Q: An arginine sits one residue from the end of this target, offering both a positive charge and a long stem to pack against. The protein is an Amphi-Trp domain-containing protein from Deinococcus, possibly just one domain of it, and the binder is a 72-residue minibinder.

Target: MREFNAVVAHFGGAALTGRLQALEGGRGLMRIALDPVGGDAALQEGAEGVLEMHDGARFRVSVQEKLADAGEWRVKLIGRA

Starting binder: SEEERMEGDAWRYMLKTILYYYLGDMKEAAKNAEKLLSLYREVKERGGKPSEAFERKFSSVLPMLEEVLASQ

This is the structural model for those sequences.
């Protein structure tokens, strides 16, 4: 069984594996950490994508900010996918 | 172990409850909250002890769970 916080982030046709690190405050702000693989070029402020949970549940998100730590991003939950 | 698998499932239901709650989708939030509570009770009935991290997070979201379930 995969870890409970494992996610796949779909941006620009790329599927990037990672983890949901934290829920930050209210209204769906989240910090995610993406594995260090190529393909994160589509991630930029305002980009929309989908977070897919281990069990297949999908959530639409938008990129809010690139964080200082490598591979970490702040995203905002914007809908069901 | 069975208890470890059940805790992982419970974590996932808890995360989904929180995410659907943030979206305002109370119906989906409640579905996941019910599954979370059912698993939590089953772990306790089997004599299992959820991890301290799980118990801490579970306690912190109890008011949200109550709000979500009361909305149904």

How do they meet?

A: That arginine, target R80, forms a salt bridge with D25 in a binder loop. Along the binder's first helix, W11, R12 and L15 gather at target F4, K16 pairs with target D55, and L19, Y20 and L23 lie against target F59. Every structure and binding outcome here is computed from predicted complexes, not measured.

Q: Does the binder hold on as well with L to Y at position 23 and E to W at position 28?

A: No, it is predicted to hold far less well. Binder L23 fits among target F59, L77, G79 and R80, while binder E28, on the second helix, grazes R80. The variant has no reliable placement. Tyrosine may be too bulky, though either substitution could be responsible. The start remains the working design.

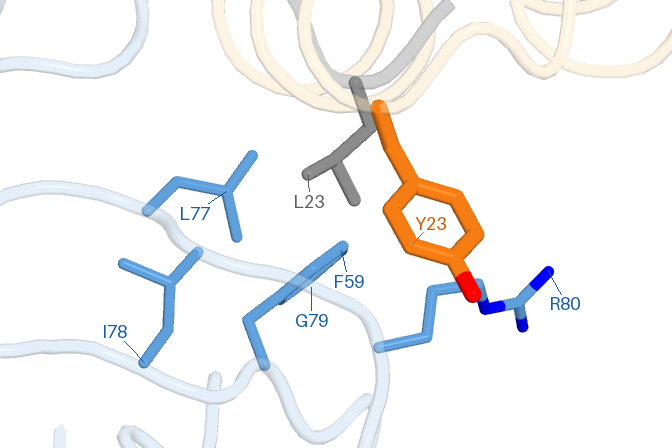
L to Y at position 23 beside target F59, L77 and R80, with the old side chain gray, the new one orange and target residues blue. Here and below, any dashes link polar atoms that lie close in one sampled model; the text goes by what most predictions agree on, which may be fewer bonds.

Q: Good or bad for binding: G to F at position 8, W to R at 11, R to A at 12 and P to G at 63?

A: Good, in the prediction. Where glycine only brushes target F4, binder F8 lies against target R2, E3, F4 and H54. Binder R11 keeps the F4 contact, A12 largely withdraws, and K16 leaves target M53. Position 63, on the third helix, makes no lasting contact. The added ring plausibly helps, but its share is not isolated. All four substitutions carry forward.

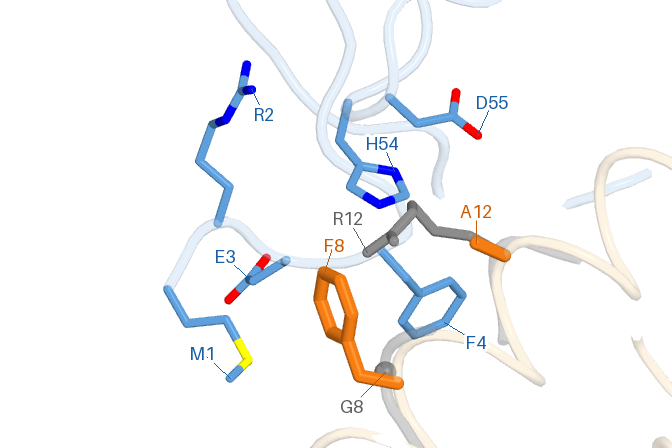
G to F at position 8 and R to A at 12, with target R2, E3, F4 and H54.

Q: Do L to Q at position 19 and E to Q at 28 tighten or loosen the modelled complex?

A: They loosen it greatly, leaving the pose uncertain. Binder L19 rests on target F59 and L77, and in the working design E28 now forms a salt bridge with target R80. The glutamines put a polar group at an oily contact and remove a charge, either of which could hurt. Neither is kept.

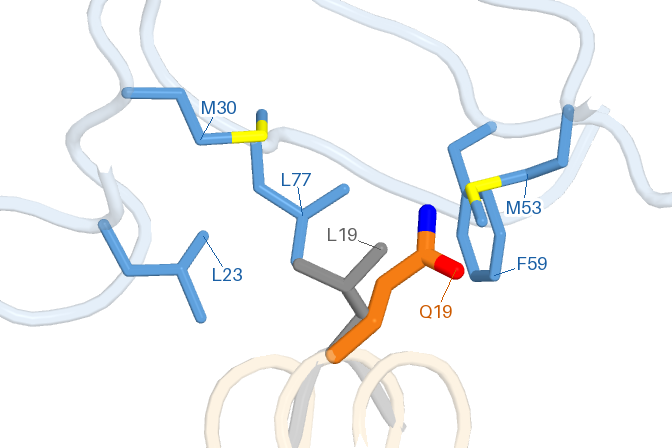
L to Q at position 19, overlaid on the earlier pose, with target M30, F59 and L77.

Q: How do K to H at position 16 and L to D at 19 affect the favorability of binding?

A: Predicted favorability drops steeply, and no dependable complex emerges. Histidine, usually neutral, is a poor replacement for lysine opposite target D55, and burying aspartate against target F59 and L77 is probably costly. The working design stands.

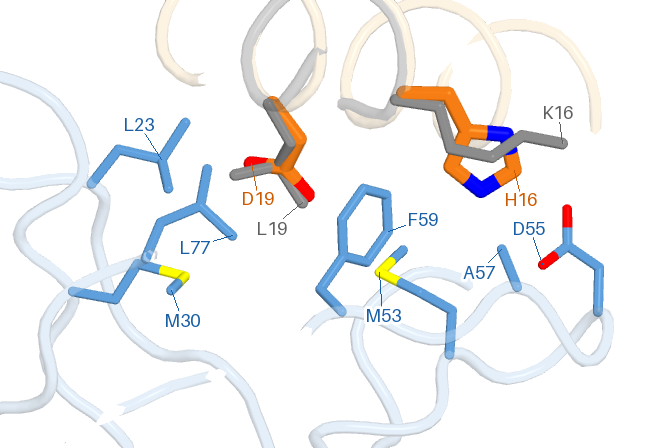
K to H at position 16 and L to D at 19, overlaid on the earlier pose, with target D55, F59 and L77.

Q: What is the expected effect of R to V at position 11, Y to S at 22, L to V at 23 and E to N at 28?

A: They are expected to diminish binding severely. The original side chains reach target F4, the loop at R27 and G28, the F59 patch and R80, respectively. Shrinking them all probably strips away too much packing, along with a salt bridge, but the new pose is too uncertain to assign blame. All are dropped.

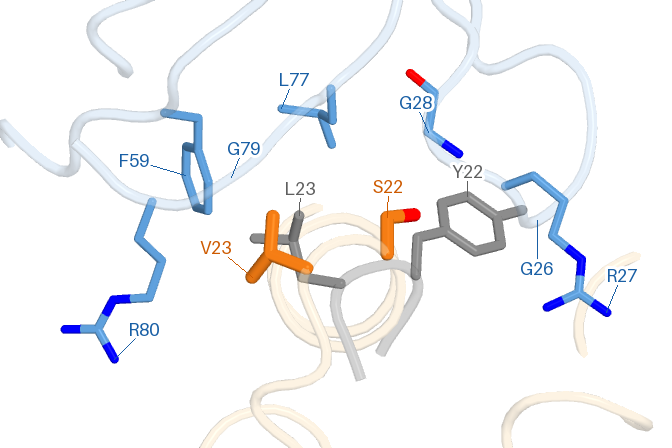
Y to S at position 22 and L to V at 23, with target R27, G28, F59 and L77.

Q: Does K to A at position 16, on its own, weaken the interaction?

A: Yes, the modelled interaction weakens. Alanine gives up the salt bridge to target D55 and only skims target F59. Binder L19 gains target M30, but binder F8 and R11 lose target R2 and F4, respectively. This round suggests that lysine's charge and reach matter, and K16 stays.

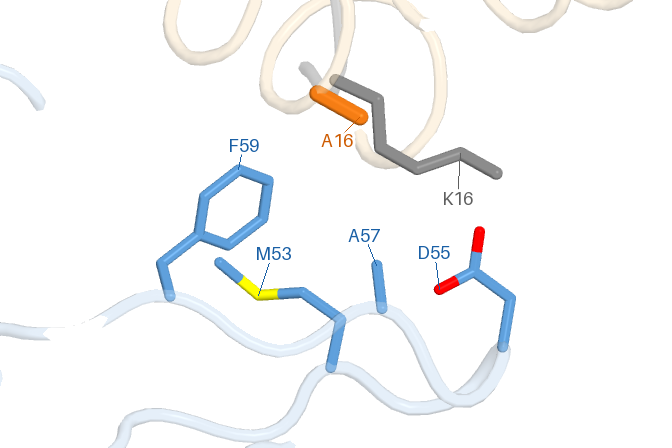
K to A at position 16, with target M53, D55, A57 and F59.

Q: Does the binder hold on as well with Y to H at position 22 and N to D at 32?

A: No, its predicted hold is weaker. Tyrosine lies against target R27 and G28, whereas histidine moves to target G26 and hydrogen bonds to its backbone. That bond may not repay the lost packing. Binder position 32 stays off the target, though its new charge could act indirectly. Neither is retained.

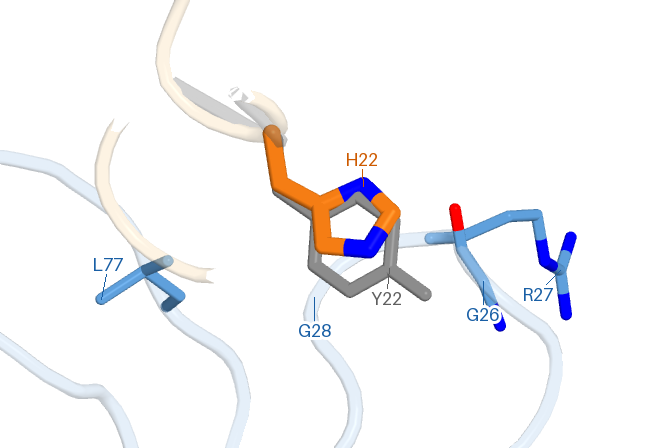
Y to H at position 22, with target G26, R27 and G28.

Q: Good or bad: R to M at position 11 with E to D at 28?

A: Bad for predicted binding. Methionine still meets target F4, and aspartate keeps the salt bridge to target R80 but no longer packs along it. The shorter acid or the lost positive charge might account for this. The working design is unchanged.

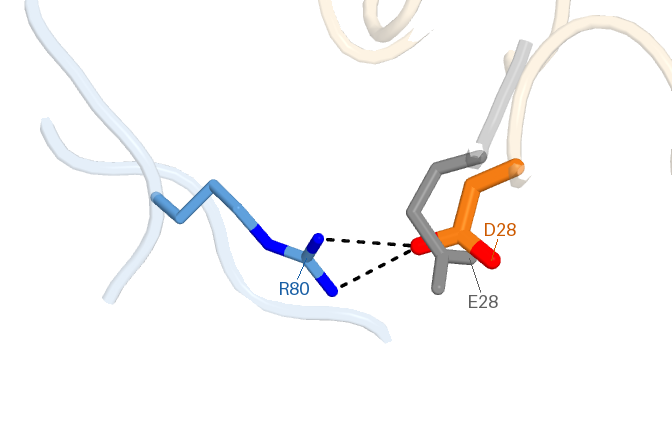
E to D at position 28, with target R80.

Q: Does A to M at position 12 tighten or loosen the modelled complex?

A: It tightens it. Alanine hardly reaches target F4 and H54, while methionine extends across target M53, H54 and D55, and its backbone hydrogen bonds to target N5. Binder D9 gains a hydrogen bond to H54 and binder K16 picks up target M53 and A57, although binder F8 loses target R2, E3 and F4. A long, flexible, nonpolar side chain seems to fill space that alanine leaves open. M12 is kept.

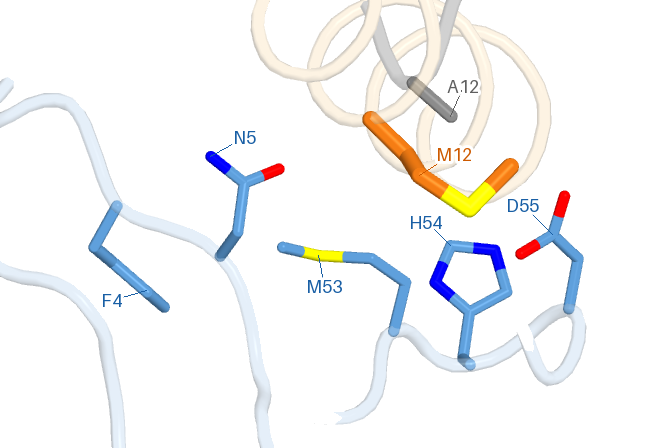
A to M at position 12, with target N5, M53, H54 and D55.

Q: What happens to the favorability of binding with D to L at position 9 and L to I at 15?

A: It goes up in the prediction. Position 9 trades its hydrogen bond to target H54 for packing against target F4. Isoleucine keeps the target's L20 and L23 but leaves M53. The binder also shifts: its R5 reaches target M1, its F8 moves from H54 to F4 and N5, and its M12 loses the N5 bond and M53 contact. Better nonpolar cover of F4 may explain the gain, and both substitutions carry forward.

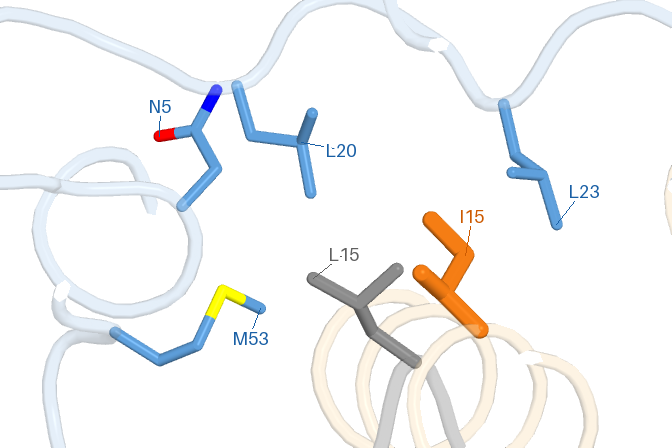
L to I at position 15, with target L20, L23 and M53.

Q: Does L to F at position 23 weaken the interaction?

A: Yes, the predicted weakening is large, and the binder finds no convincing pose. Phenylalanine is hydrophobic too, so the likely trouble is shape: the space among target F59, L77, G79 and R80 seems to fit leucine closely. Binder L23 stays.

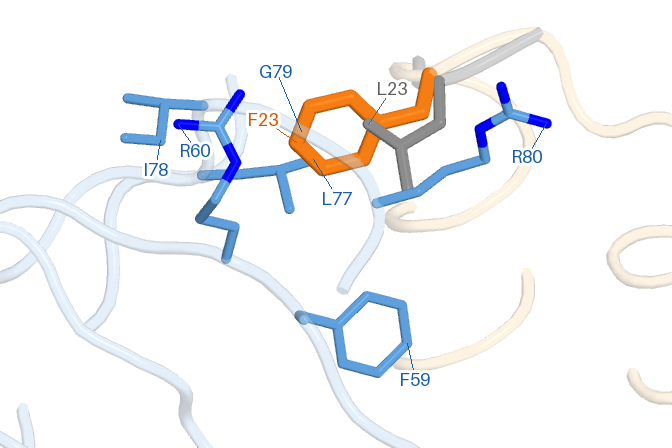
L to F at position 23, overlaid on the earlier pose, with target F59, L77, G79 and R80.

Q: Is the hold as good with F to Q at position 8 and L to F at 9?

A: No, it is predicted to be weaker. Glutamine keeps target F4 but loses target M1 and N5. The new binder F9 touches target M1 and H54 as well as F4, and binder M12 gains H54. Moving the ring one position along apparently fails to compensate, so both are discarded.

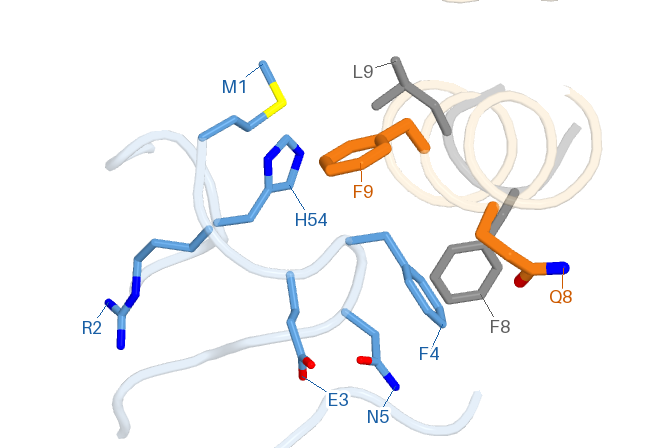
F to Q at position 8 and L to F at 9, with target M1, F4, N5 and H54.

Q: Good or bad: R to F at position 5 with L to F at 9?

A: Very bad, by prediction. Position 5 still touches target M1 and position 9 still touches target F4, while binder K16 slips off target F59. These contacts do not explain so large a drop. Neither substitution is kept.

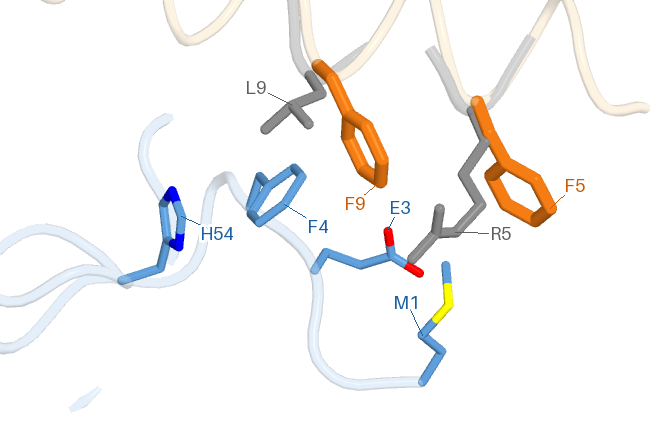
R to F at position 5 and L to F at 9, with target M1, E3, F4 and H54.

Q: Does E to W at position 4 tighten or loosen the complex?

A: Neither; modelled binding is about the same. Both side chains lack a lasting hold on the target, so the large ring presumably has nothing to work on. Binder R5 loses target M1 at no evident cost. The working design keeps E4.

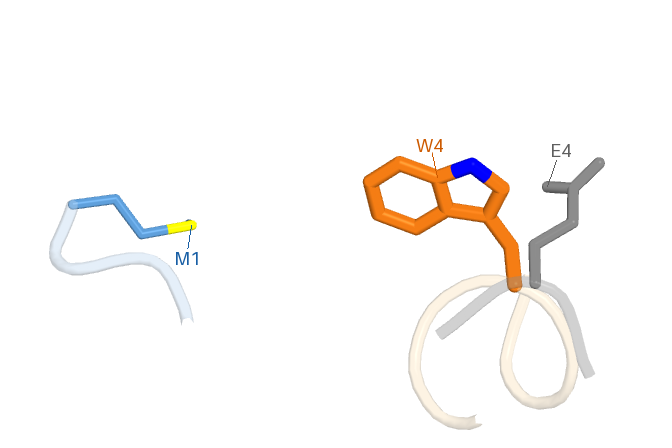
E to W at position 4, with target M1.

Q: How is favorability affected by I to V at position 18 and L to H at 23?

A: Computed favorability falls sharply, with no trustworthy pose. Binder I18 leans on the target's L23, and valine offers less to lean with. Histidine brings a polar ring to the F59 patch. Earlier rounds make position 23 the likelier culprit, though valine is not cleared. Both are dropped.

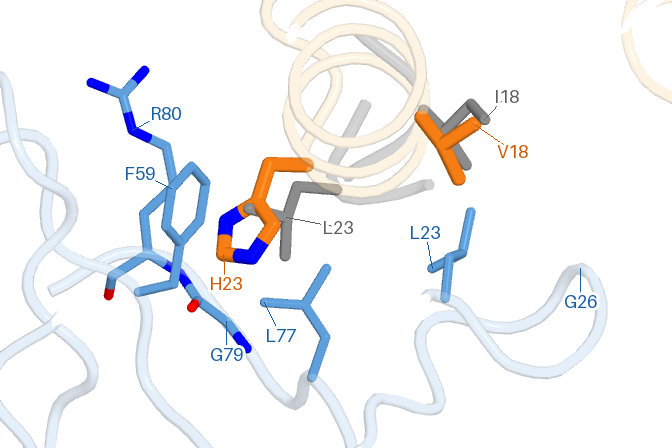
I to V at position 18 and L to H at 23, with target L23, F59, L77 and R80.

Q: What is the expected effect of Y to H at position 13 and Y to I at 22?

A: They are expected to enhance binding. In the working design, Y22 now touches target G26 and R27 and hydrogen bonds to the G26 backbone. Isoleucine gives up G26, keeps R27 and reaches target L77, plausibly extending the hydrophobic contact. Binder R5 loses target M1. Position 13 has no stable contact either way, but could contribute indirectly. Both are kept.

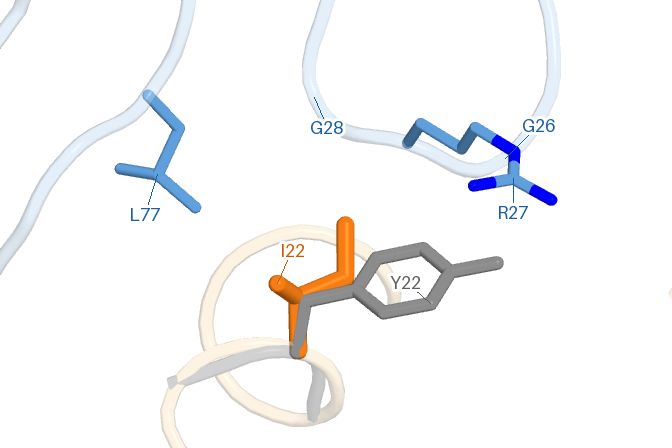
Y to I at position 22, with target G26, R27 and L77.

Q: Which design comes out best overall?

A: This one, predicted to bind far better than the start, with a confidently modelled interface: SEEERMEFLARMHMIKTILYYILGDMKEAAKNAEKLLSLYREVKERGGKPSEAFERKFSSVLGMLEEVLASQ

It carries F8, L9, R11, M12, H13, I15, I22 and G63.

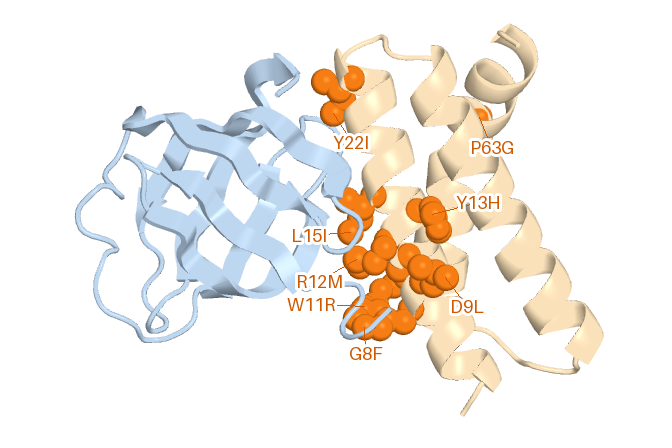
The whole final complex, with the target pale blue, the binder pale orange and side chains that differ from the start as orange spheres.

Q: What does this target want from a binder?

A: The predictions favor a helix with an aliphatic face against the target's strands. Binder L19 and L23 sit on target F59 and L77, flanked by binder Y20 and I22, while binder I15 and I18 cover the target's L23. Around target F4 and N5, they favor an aromatic ring at binder position 8, leucine at 9 and methionine at 12. Complementary charges border this surface, with binder K16 meeting target D55 and binder D25 meeting target R80.

They disfavor a ring at binder position 23 and trimming K16 to alanine. Less certainly, since these come with other substitutions, they also disfavor polar residues at 19, valine at 23, serine or histidine at 22, phenylalanine at 9 and replacing E28.